The target was NrdI from the SPbeta prophage of Bacillus subtilis. The binding site spanned helices and neighbouring loops, where several lysines lay among hydrophobic and uncharged polar side chains.

Target sequence: MTYESKTGNVKRFVKALQQEFDVEAIEITDDTIINQEFIHITYTIGFGEVPERTLSFINKNKNKIRGVAVSGNKVWGDNYGLAGDKLSAKFHTPLLLKFELSGTKQDLQKIIQEVQLIDKHNTKLDQAQ

The binder was an antibody Fv, which started as: VH: QVQLVQSGAEVKKPGSSVKVSCKASGGSLSLVPVHWVRQAPGQGLEWMGEIIAKFNWIDYNQRFKGRVTITADESTSTAYMELSSLRSEDTAVYYCARTVLINGTPIIGIWGQGTLVTVSS VL: DIVMTQTPLSLSVTPGQPASISCRSSQSLLGGDGNSDLHWYLQKPGQSPQLLIYEASNRASGVPDRFSGSGSGTDFTLKISRVEAEDVGVYYCMQDWKQTHTFGQGTKLEIK

This is the structural model for those sequences.
Amino acid sequence: MTYESKTGNVKRFVKALQQEFDVEAIEITDDTIINQEFIHITYTIGFGEVPERTLSFINKNKNKIRGVAVSGNKVWGDNYGLAGDKLSAKFHTPLLLKFELSGTKQDLQKIIQEVQLIDKHNTKLDQAQ
Amino acid sequence: QVQLVQSGAEVKKPGSSVKVSCKASGGSLSLVPVHWVRQAPGQGLEWMGEIIAKFNWIDYNQRFKGRVTITADESTSTAYMELSSLRSEDTAVYYCARTVLINGTPIIGIWGQGTLVTVSS
Amino acid sequence: DIVMTQTPLSLSVTPGQPASISCRSSQSLLGGDGNSDLHWYLQKPGQSPQLLIYEASNRASGVPDRFSGSGSGTDFTLKISRVEAEDVGVYYCMQDWKQTHTFGQGTKLEIK
Repeated sequence: MTYESKTGNVKRFVKALQQEFDVEAIEITDDTIINQEFIHITYTIGFGEVPERTLSFINKNKNKIRGVAVSGNKVWGDNYGLAGDKLSAKFHTPLLLKFELSGTKQDLQKIIQEVQLIDKHNTKLDQAQ
Repeated sequence: QVQLVQSGAEVKKPGSSVKVSCKASGGSLSLVPVHWVRQAPGQGLEWMGEIIAKFNWIDYNQRFKGRVTITADESTSTAYMELSSLRSEDTAVYYCARTVLINGTPIIGIWGQGTLVTVSS
Repeated sequence: DIVMTQTPLSLSVTPGQPASISCRSSQSLLGGDGNSDLHWYLQKPGQSPQLLIYEASNRASGVPDRFSGSGSGTDFTLKISRVEAEDVGVYYCMQDWKQTHTFGQGTKLEIK
């Protein structure tokens, strides 16, 4: 999985995920390229804006993305987690989860399930080739 | 089948504005990226920007930022491009286009017929 | 912005002869899956552009197999094995590797 974090909320979620599940997590840079199927975890800026680094990263890796998850704050009402909806529409990829701040145990379980489905798909592709 | 139908040709004076419309038939534009591309006479294609109407999520080519305004109306499945402070160099055919899904990847594949905007004194 | 450079800018071909058009990008267009985010469009006279080749080498639906694309990263080629009268128009390469899309200058194909 890949992620971008600003205030530490996404990073805490990813660290909590890695404590419960053996998964590789990459904090993206401007030059990150992914050669396997992945999910991306990001945050929402203010009034529902997509982080620029996340947008650039997904655009460069759009053929391998299999889902997005987004952190937000429900105080923003209709703008809660809107970056996830935008990314899902732009890149035709599932919005797997909206979670508040650093997320809950239920949020972690949802993402673990999605990663396990992607890992099974990657294994089948390697064997079929 | 989705078709994009644009507004008719316009003749404008320098310093004025133009607003070109792009209406989808046979499908919705709400969640699909709609792009604007222009072509000056005898020249190539130049990307101007894109919108996803449902979120009013707009990305501009920086070369046009400040003069171009891209909008959409979900209820009419219509996207708009407005170019202000027109100059003779803005004489061009203006196209709208949208993505199609090819093996799950969105690629620009459906184009409107184009709208000629002529800027002359 | 990624600069796309096409050569030649104009090509005059006898019907039945091959044609080759080059496109070079200022940056690699190679994605994580090994595909390049490079597409070819044909604009026939008086018409809107139409998708011809996607991801460097794949023909769009309905495109004759005399059209082929090749290349990866920064250097790309469109070939027409046997030019026909309906192939006249302007050919553009386009990258969508970055959010700001850019086109090559275009290559005008004419029949001699």

All structures and shifts in binding described here came from computation, not experiment. Binder residues carry HC for heavy chain or LC for light chain, and unprefixed residues belong to the target. Numbering runs sequentially along each chain.

## Step 1: HC L101K and G104F

With HC L101K and G104F, both in CDR-H3, the design was predicted to bind better than the start. HC Leu101 had rested against His92; the lysine kept that contact and added a hydrogen bond to the histidine's backbone. HC Gly104 had only grazed Phe91 and His92, whereas the phenylalanine lay against Arg66, whose flat guanidinium group can suit an aromatic partner.

Nearby, HC Thr99 gained a hydrogen bond to His92, while three hydrogen bonds to Asn63 disappeared. Either change could have supplied the benefit. Both were kept, and this design became the parent, the running best on which further changes were made and judged.

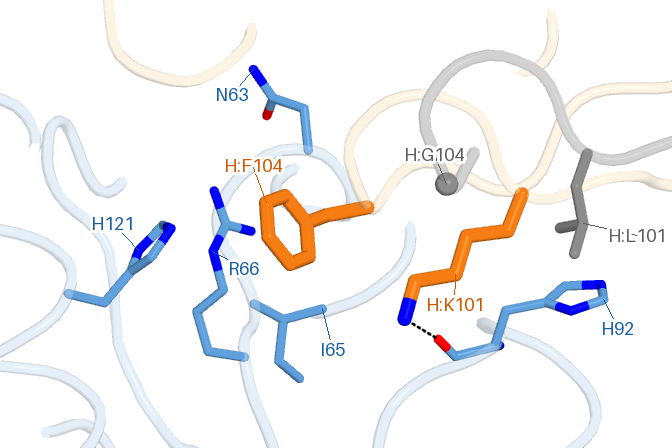
HC L101K and G104F are shown near Asn63, Arg66 and His92, with old side chains gray, new ones orange and target residues blue. These views use one predicted model apiece and draw its polar contacts as dashes; the discussion ignores those that don't recur across predictions.

## Step 2: HC E50Q and K101N, LC D96Y

Combining HC E50Q, HC K101N and LC D96Y was predicted to diminish binding. HC Glu50 in CDR-H2 had formed a salt bridge with Lys90, and LC Asp96 in CDR-L3 another with Lys62. Their neutral replacements gave up both, while HC Asn101 still hydrogen-bonded to His92. The lost charge pairs were the likeliest cause, though no change was isolated. The parent stayed.

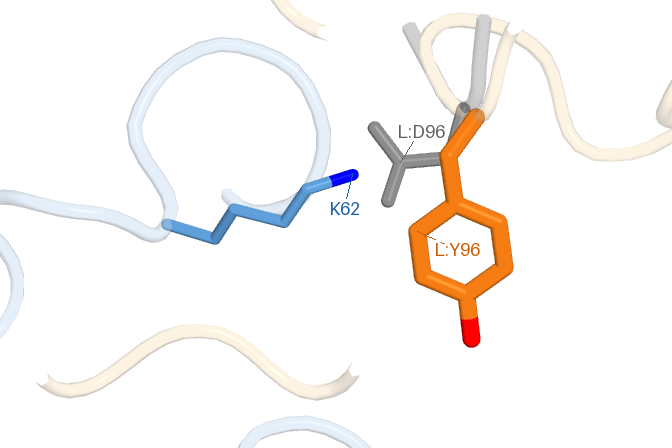
LC D96Y is shown beside the target's Lys62.

## Step 3: HC K101P

HC K101P left predicted binding about the same. Proline still sat against His92 but could not donate the lysine's hydrogen bond to its backbone. That bond was apparently dispensable, or offset by a new one from LC Gln99 to Lys90. The lysine was retained.

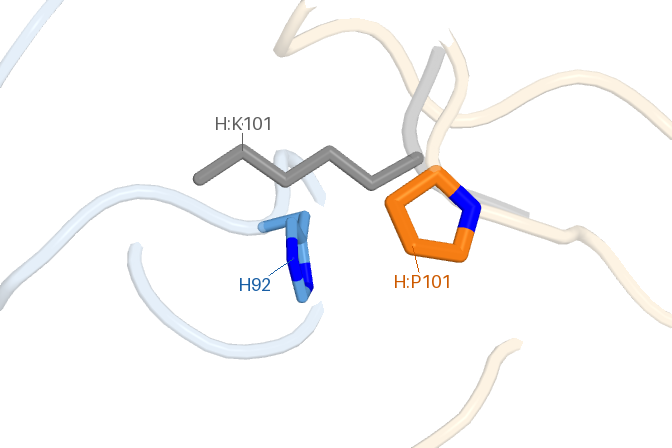
HC K101P is shown with the target's His92.

## Step 4: LC Q99I

For LC Q99I, in CDR-L3, the predicted effect was positive. The glutamine had touched Leu55, and isoleucine reached both Leu55 and Asn59. A branched hydrocarbon probably matched the leucine on this helix better than a polar amide had. This change joined the parent.

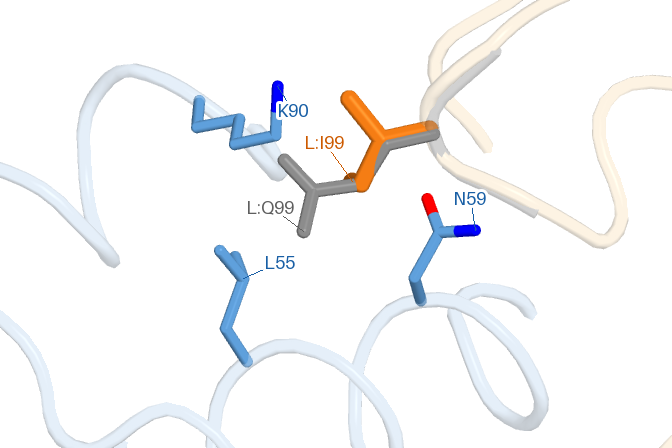
LC Q99I appears with the target's Leu55, Asn59 and Lys90.

## Step 5: HC N103S

HC N103S was predicted to make little difference to binding. The CDR-H3 asparagine had no stable partner, and serine only brushed Asn63 and His92, suggesting a peripheral position. Contacts elsewhere came and went, and the change was not kept.

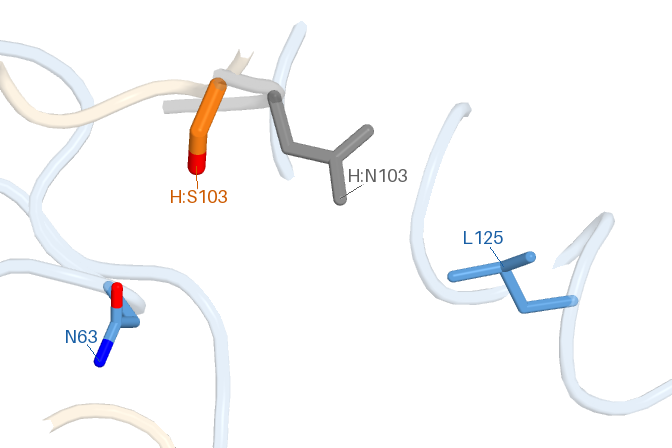
HC N103S is drawn with the target's Asn63 and Leu125.

## Step 6: HC P33T, LC D37S and K98E

The predicted effect of HC P33T with LC D37S and K98E was neutral. In CDR-H1, threonine loosened the proline's contact with Lys90. In CDR-L1, serine gave up the salt bridge from LC Asp37 to Lys62, while LC position 98 scarcely reached Asn59 with either charge. Not every salt bridge seemed essential, perhaps because LC Asp96 also paired with Lys62. The parent stood.

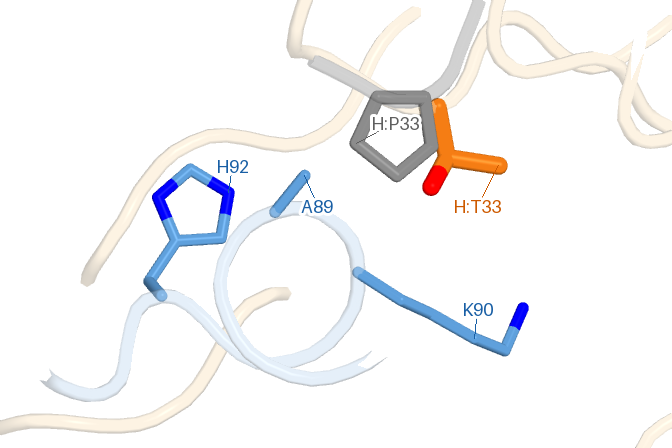
HC P33T is shown near the target's Ala89, Lys90 and His92.

## Step 7: HC T105S

With HC T105S, the design was predicted to bind about as well as the parent. This CDR-H3 threonine had leaned on Lys62 and Asn63; serine, a methyl group smaller, touched only Asn63. The methyl seemed to contribute little, but threonine stayed.

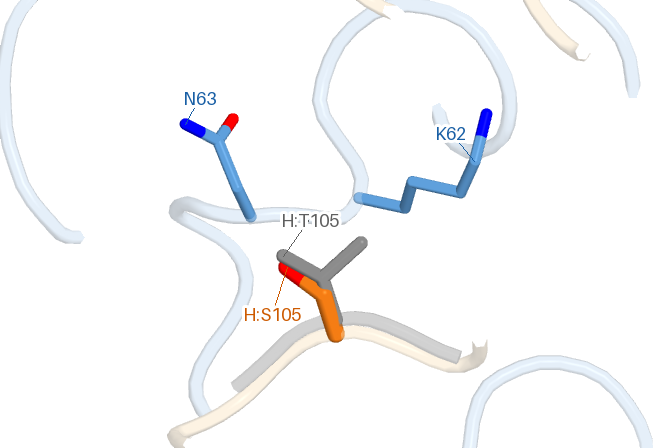
HC T105S appears beside the target's Lys62 and Asn63.

## Step 8: LC D33N

LC D33N, in CDR-L1, had no clear effect on predicted binding. The aspartate had hydrogen-bonded to Asn63 and touched Lys64. Asparagine lost the bond but lay against Asn35 and Lys64, and the backbone of LC Gly32 picked up Asn63, possibly compensating. The change was set aside.

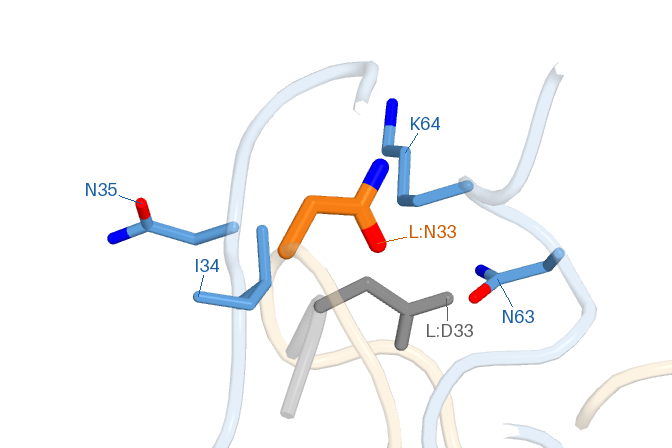
LC D33N is shown among the target's Ile34, Asn35, Asn63 and Lys64.

## Step 9: HC E50Y and I102L, LC E55Q

The design carrying HC E50Y, HC I102L and LC E55Q was predicted to bind far worse. It could not be placed reliably on the target, so its contacts were unknown. In the parent, HC Ile102 had no lasting contact and LC Glu55 only skimmed Asn63, whereas HC Glu50 paired with Lys90. Putting a bulky, neutral tyrosine in place of that carboxylate was therefore the main suspect, though unproven. All three changes were dropped.

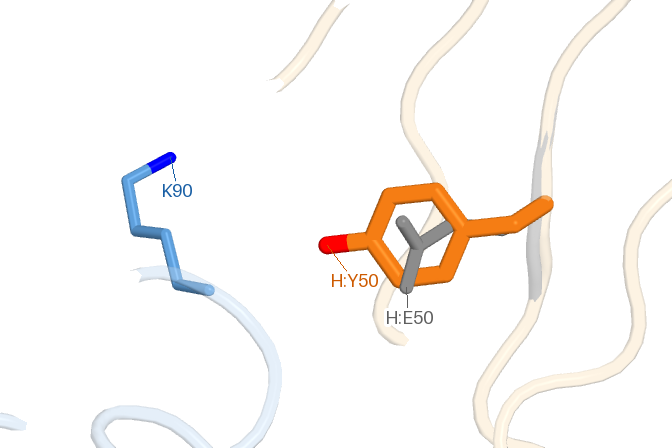
HC E50Y is shown with the target's Lys90, the old binder overlaid on the new pose.

## Step 10: HC K101G, LC G32S

Together, HC K101G and LC G32S left predicted binding roughly level. Glycine surrendered most of the lysine's contact with His92. In CDR-L1, the backbone hydrogen bond from LC Gly32 to Asn61 gave way to a serine that bonded to Asn63 and touched Lys64. A loss and a gain may have cancelled, or both may have been small. Neither change was kept.

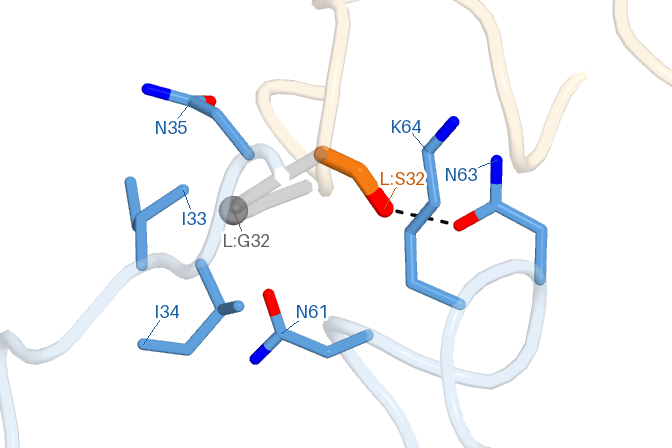
LC G32S is drawn with the target's Asn61, Asn63 and Lys64.

## Step 11: LC G32S and D37S

Pairing LC G32S with D37S was predicted neither to boost nor to diminish binding. LC Ser32 again met Asn63 and Lys64, and also hydrogen-bonded to the backbone of Ile34, while LC Ser37 lost the salt bridge to Lys62. The extra loop contacts brought no net gain, and the parent remained.

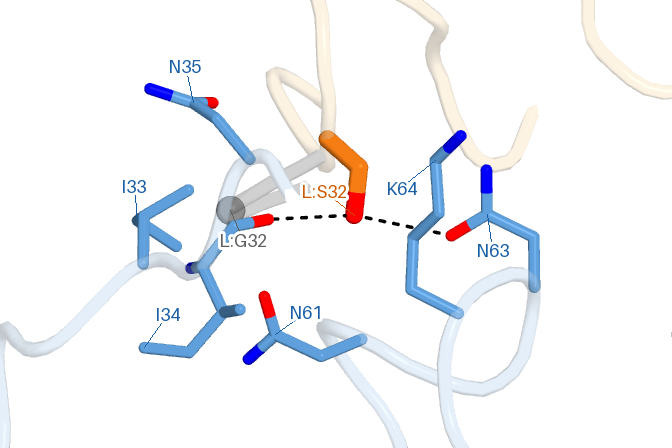
LC G32S appears with the target's Ile34, Asn35, Asn63 and Lys64.

## Step 12: HC W57Q

For HC W57Q, the predicted effect was strongly negative. This CDR-H2 tryptophan had spanned Val50, Leu55, Lys86 and Lys90. Glutamine reached only Lys86, and LC Ile99 also lost its hold on Leu55. The broad indole ring probably covered the hydrophobic residues and the lysines' hydrocarbon stems as a smaller, polar amide could not. A new salt bridge from HC Asp59 to Lys90 did not make up the loss, so tryptophan stayed.

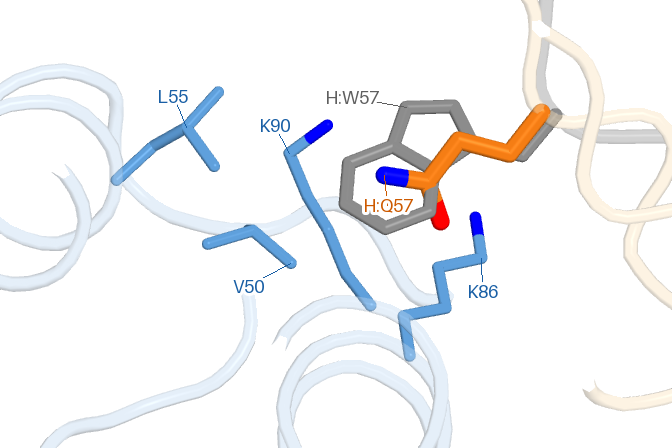
HC W57Q is shown with the target's Val50, Leu55, Lys86 and Lys90.

## Step 13: HC I102Q, LC G31Y

HC I102Q with LC G31Y was predicted to diminish binding. HC position 102 made no stable contact before or after. LC Gly31 had hardly reached Lys60 and Asn61, whereas tyrosine lay against Lys60 and hydrogen-bonded to the backbones of Asn59 and Lys60. These added contacts did not explain the decline. Both changes were discarded.

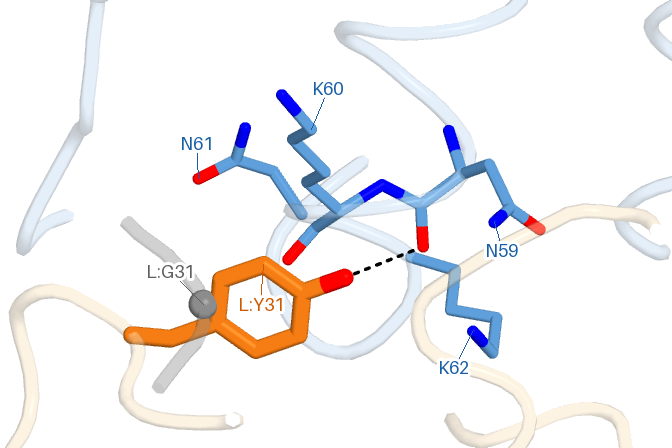
LC G31Y is drawn beside the target's Asn59, Lys60, Asn61 and Lys62.

## Step 14: LC L30P, G32S and K98E

With LC L30P, G32S and K98E, the design was predicted to bind better. LC Ser32 exchanged the glycine's backbone bond to Asn61 for a hydrogen bond to Asn63 and contacts with Asn35 and Lys64, and LC Trp97 gained contact with Ile33. LC position 30 still had no steady partner, and LC position 98 still only grazed Asn59.

Proline may have stiffened CDR-L1 in a useful shape, but none of these changes was tested alone, so the credit belonged to the combination. All three were kept.

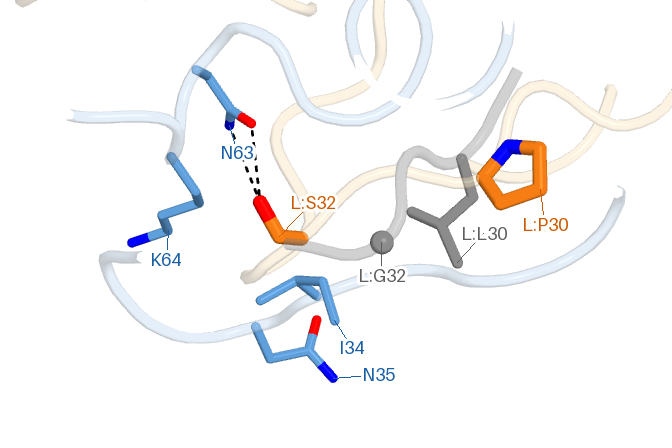
LC G32S and L30P are shown with the target's Asn35, Asn63 and Lys64, the old binder overlaid on the new pose.

## What the predictions favored

The design from step 14 was the best overall and was predicted to bind far better than the start, with a confidently modelled interface. It carried HC L101K and G104F, plus LC L30P, G32S, K98E and Q99I.

Final sequence: VH: QVQLVQSGAEVKKPGSSVKVSCKASGGSLSLVPVHWVRQAPGQGLEWMGEIIAKFNWIDYNQRFKGRVTITADESTSTAYMELSSLRSEDTAVYYCARTVKINFTPIIGIWGQGTLVTVSS VL: DIVMTQTPLSLSVTPGQPASISCRSSQSLPGSDGNSDLHWYLQKPGQSPQLLIYEASNRASGVPDRFSGSGSGTDFTLKISRVEAEDVGVYYCMQDWEITHTFGQGTKLEIK

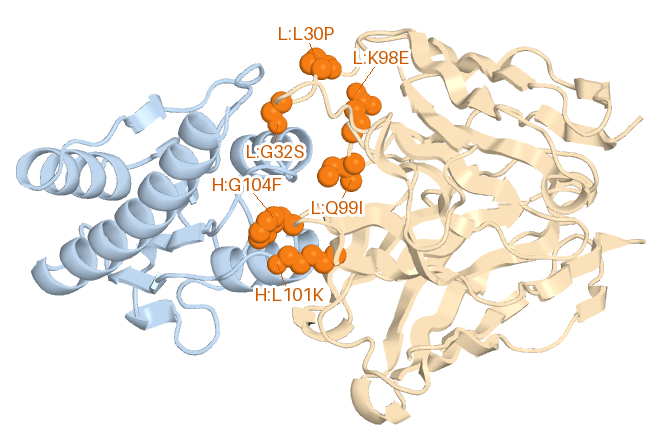
The whole final complex is shown with the target pale blue, the binder pale orange and side chains that differ from the start as orange spheres.

The predictions most clearly favored hydrophobic cover around the target's Leu55: a large aromatic at HC Trp57 and a branched aliphatic at LC Ile99, each supported by a single change. They also appeared to favor acidic side chains at HC Glu50 and LC Asp96, facing Lys90 and Lys62, although that evidence came from combined changes. With the same caution, they favored an aromatic HC Phe104 against Arg66, and a small, polar LC Ser32 near Asn63 when accompanied by LC Pro30 and LC Glu98.

HC positions 101, 103 and 105 and LC position 33 tolerated substitution, and extra hydrogen bonds were a poor guide to predicted binding. The changes to avoid were trading HC Trp57 for a smaller polar residue, removing the charge pairs at HC Glu50 and LC Asp96, and possibly adding bulk at LC Gly31.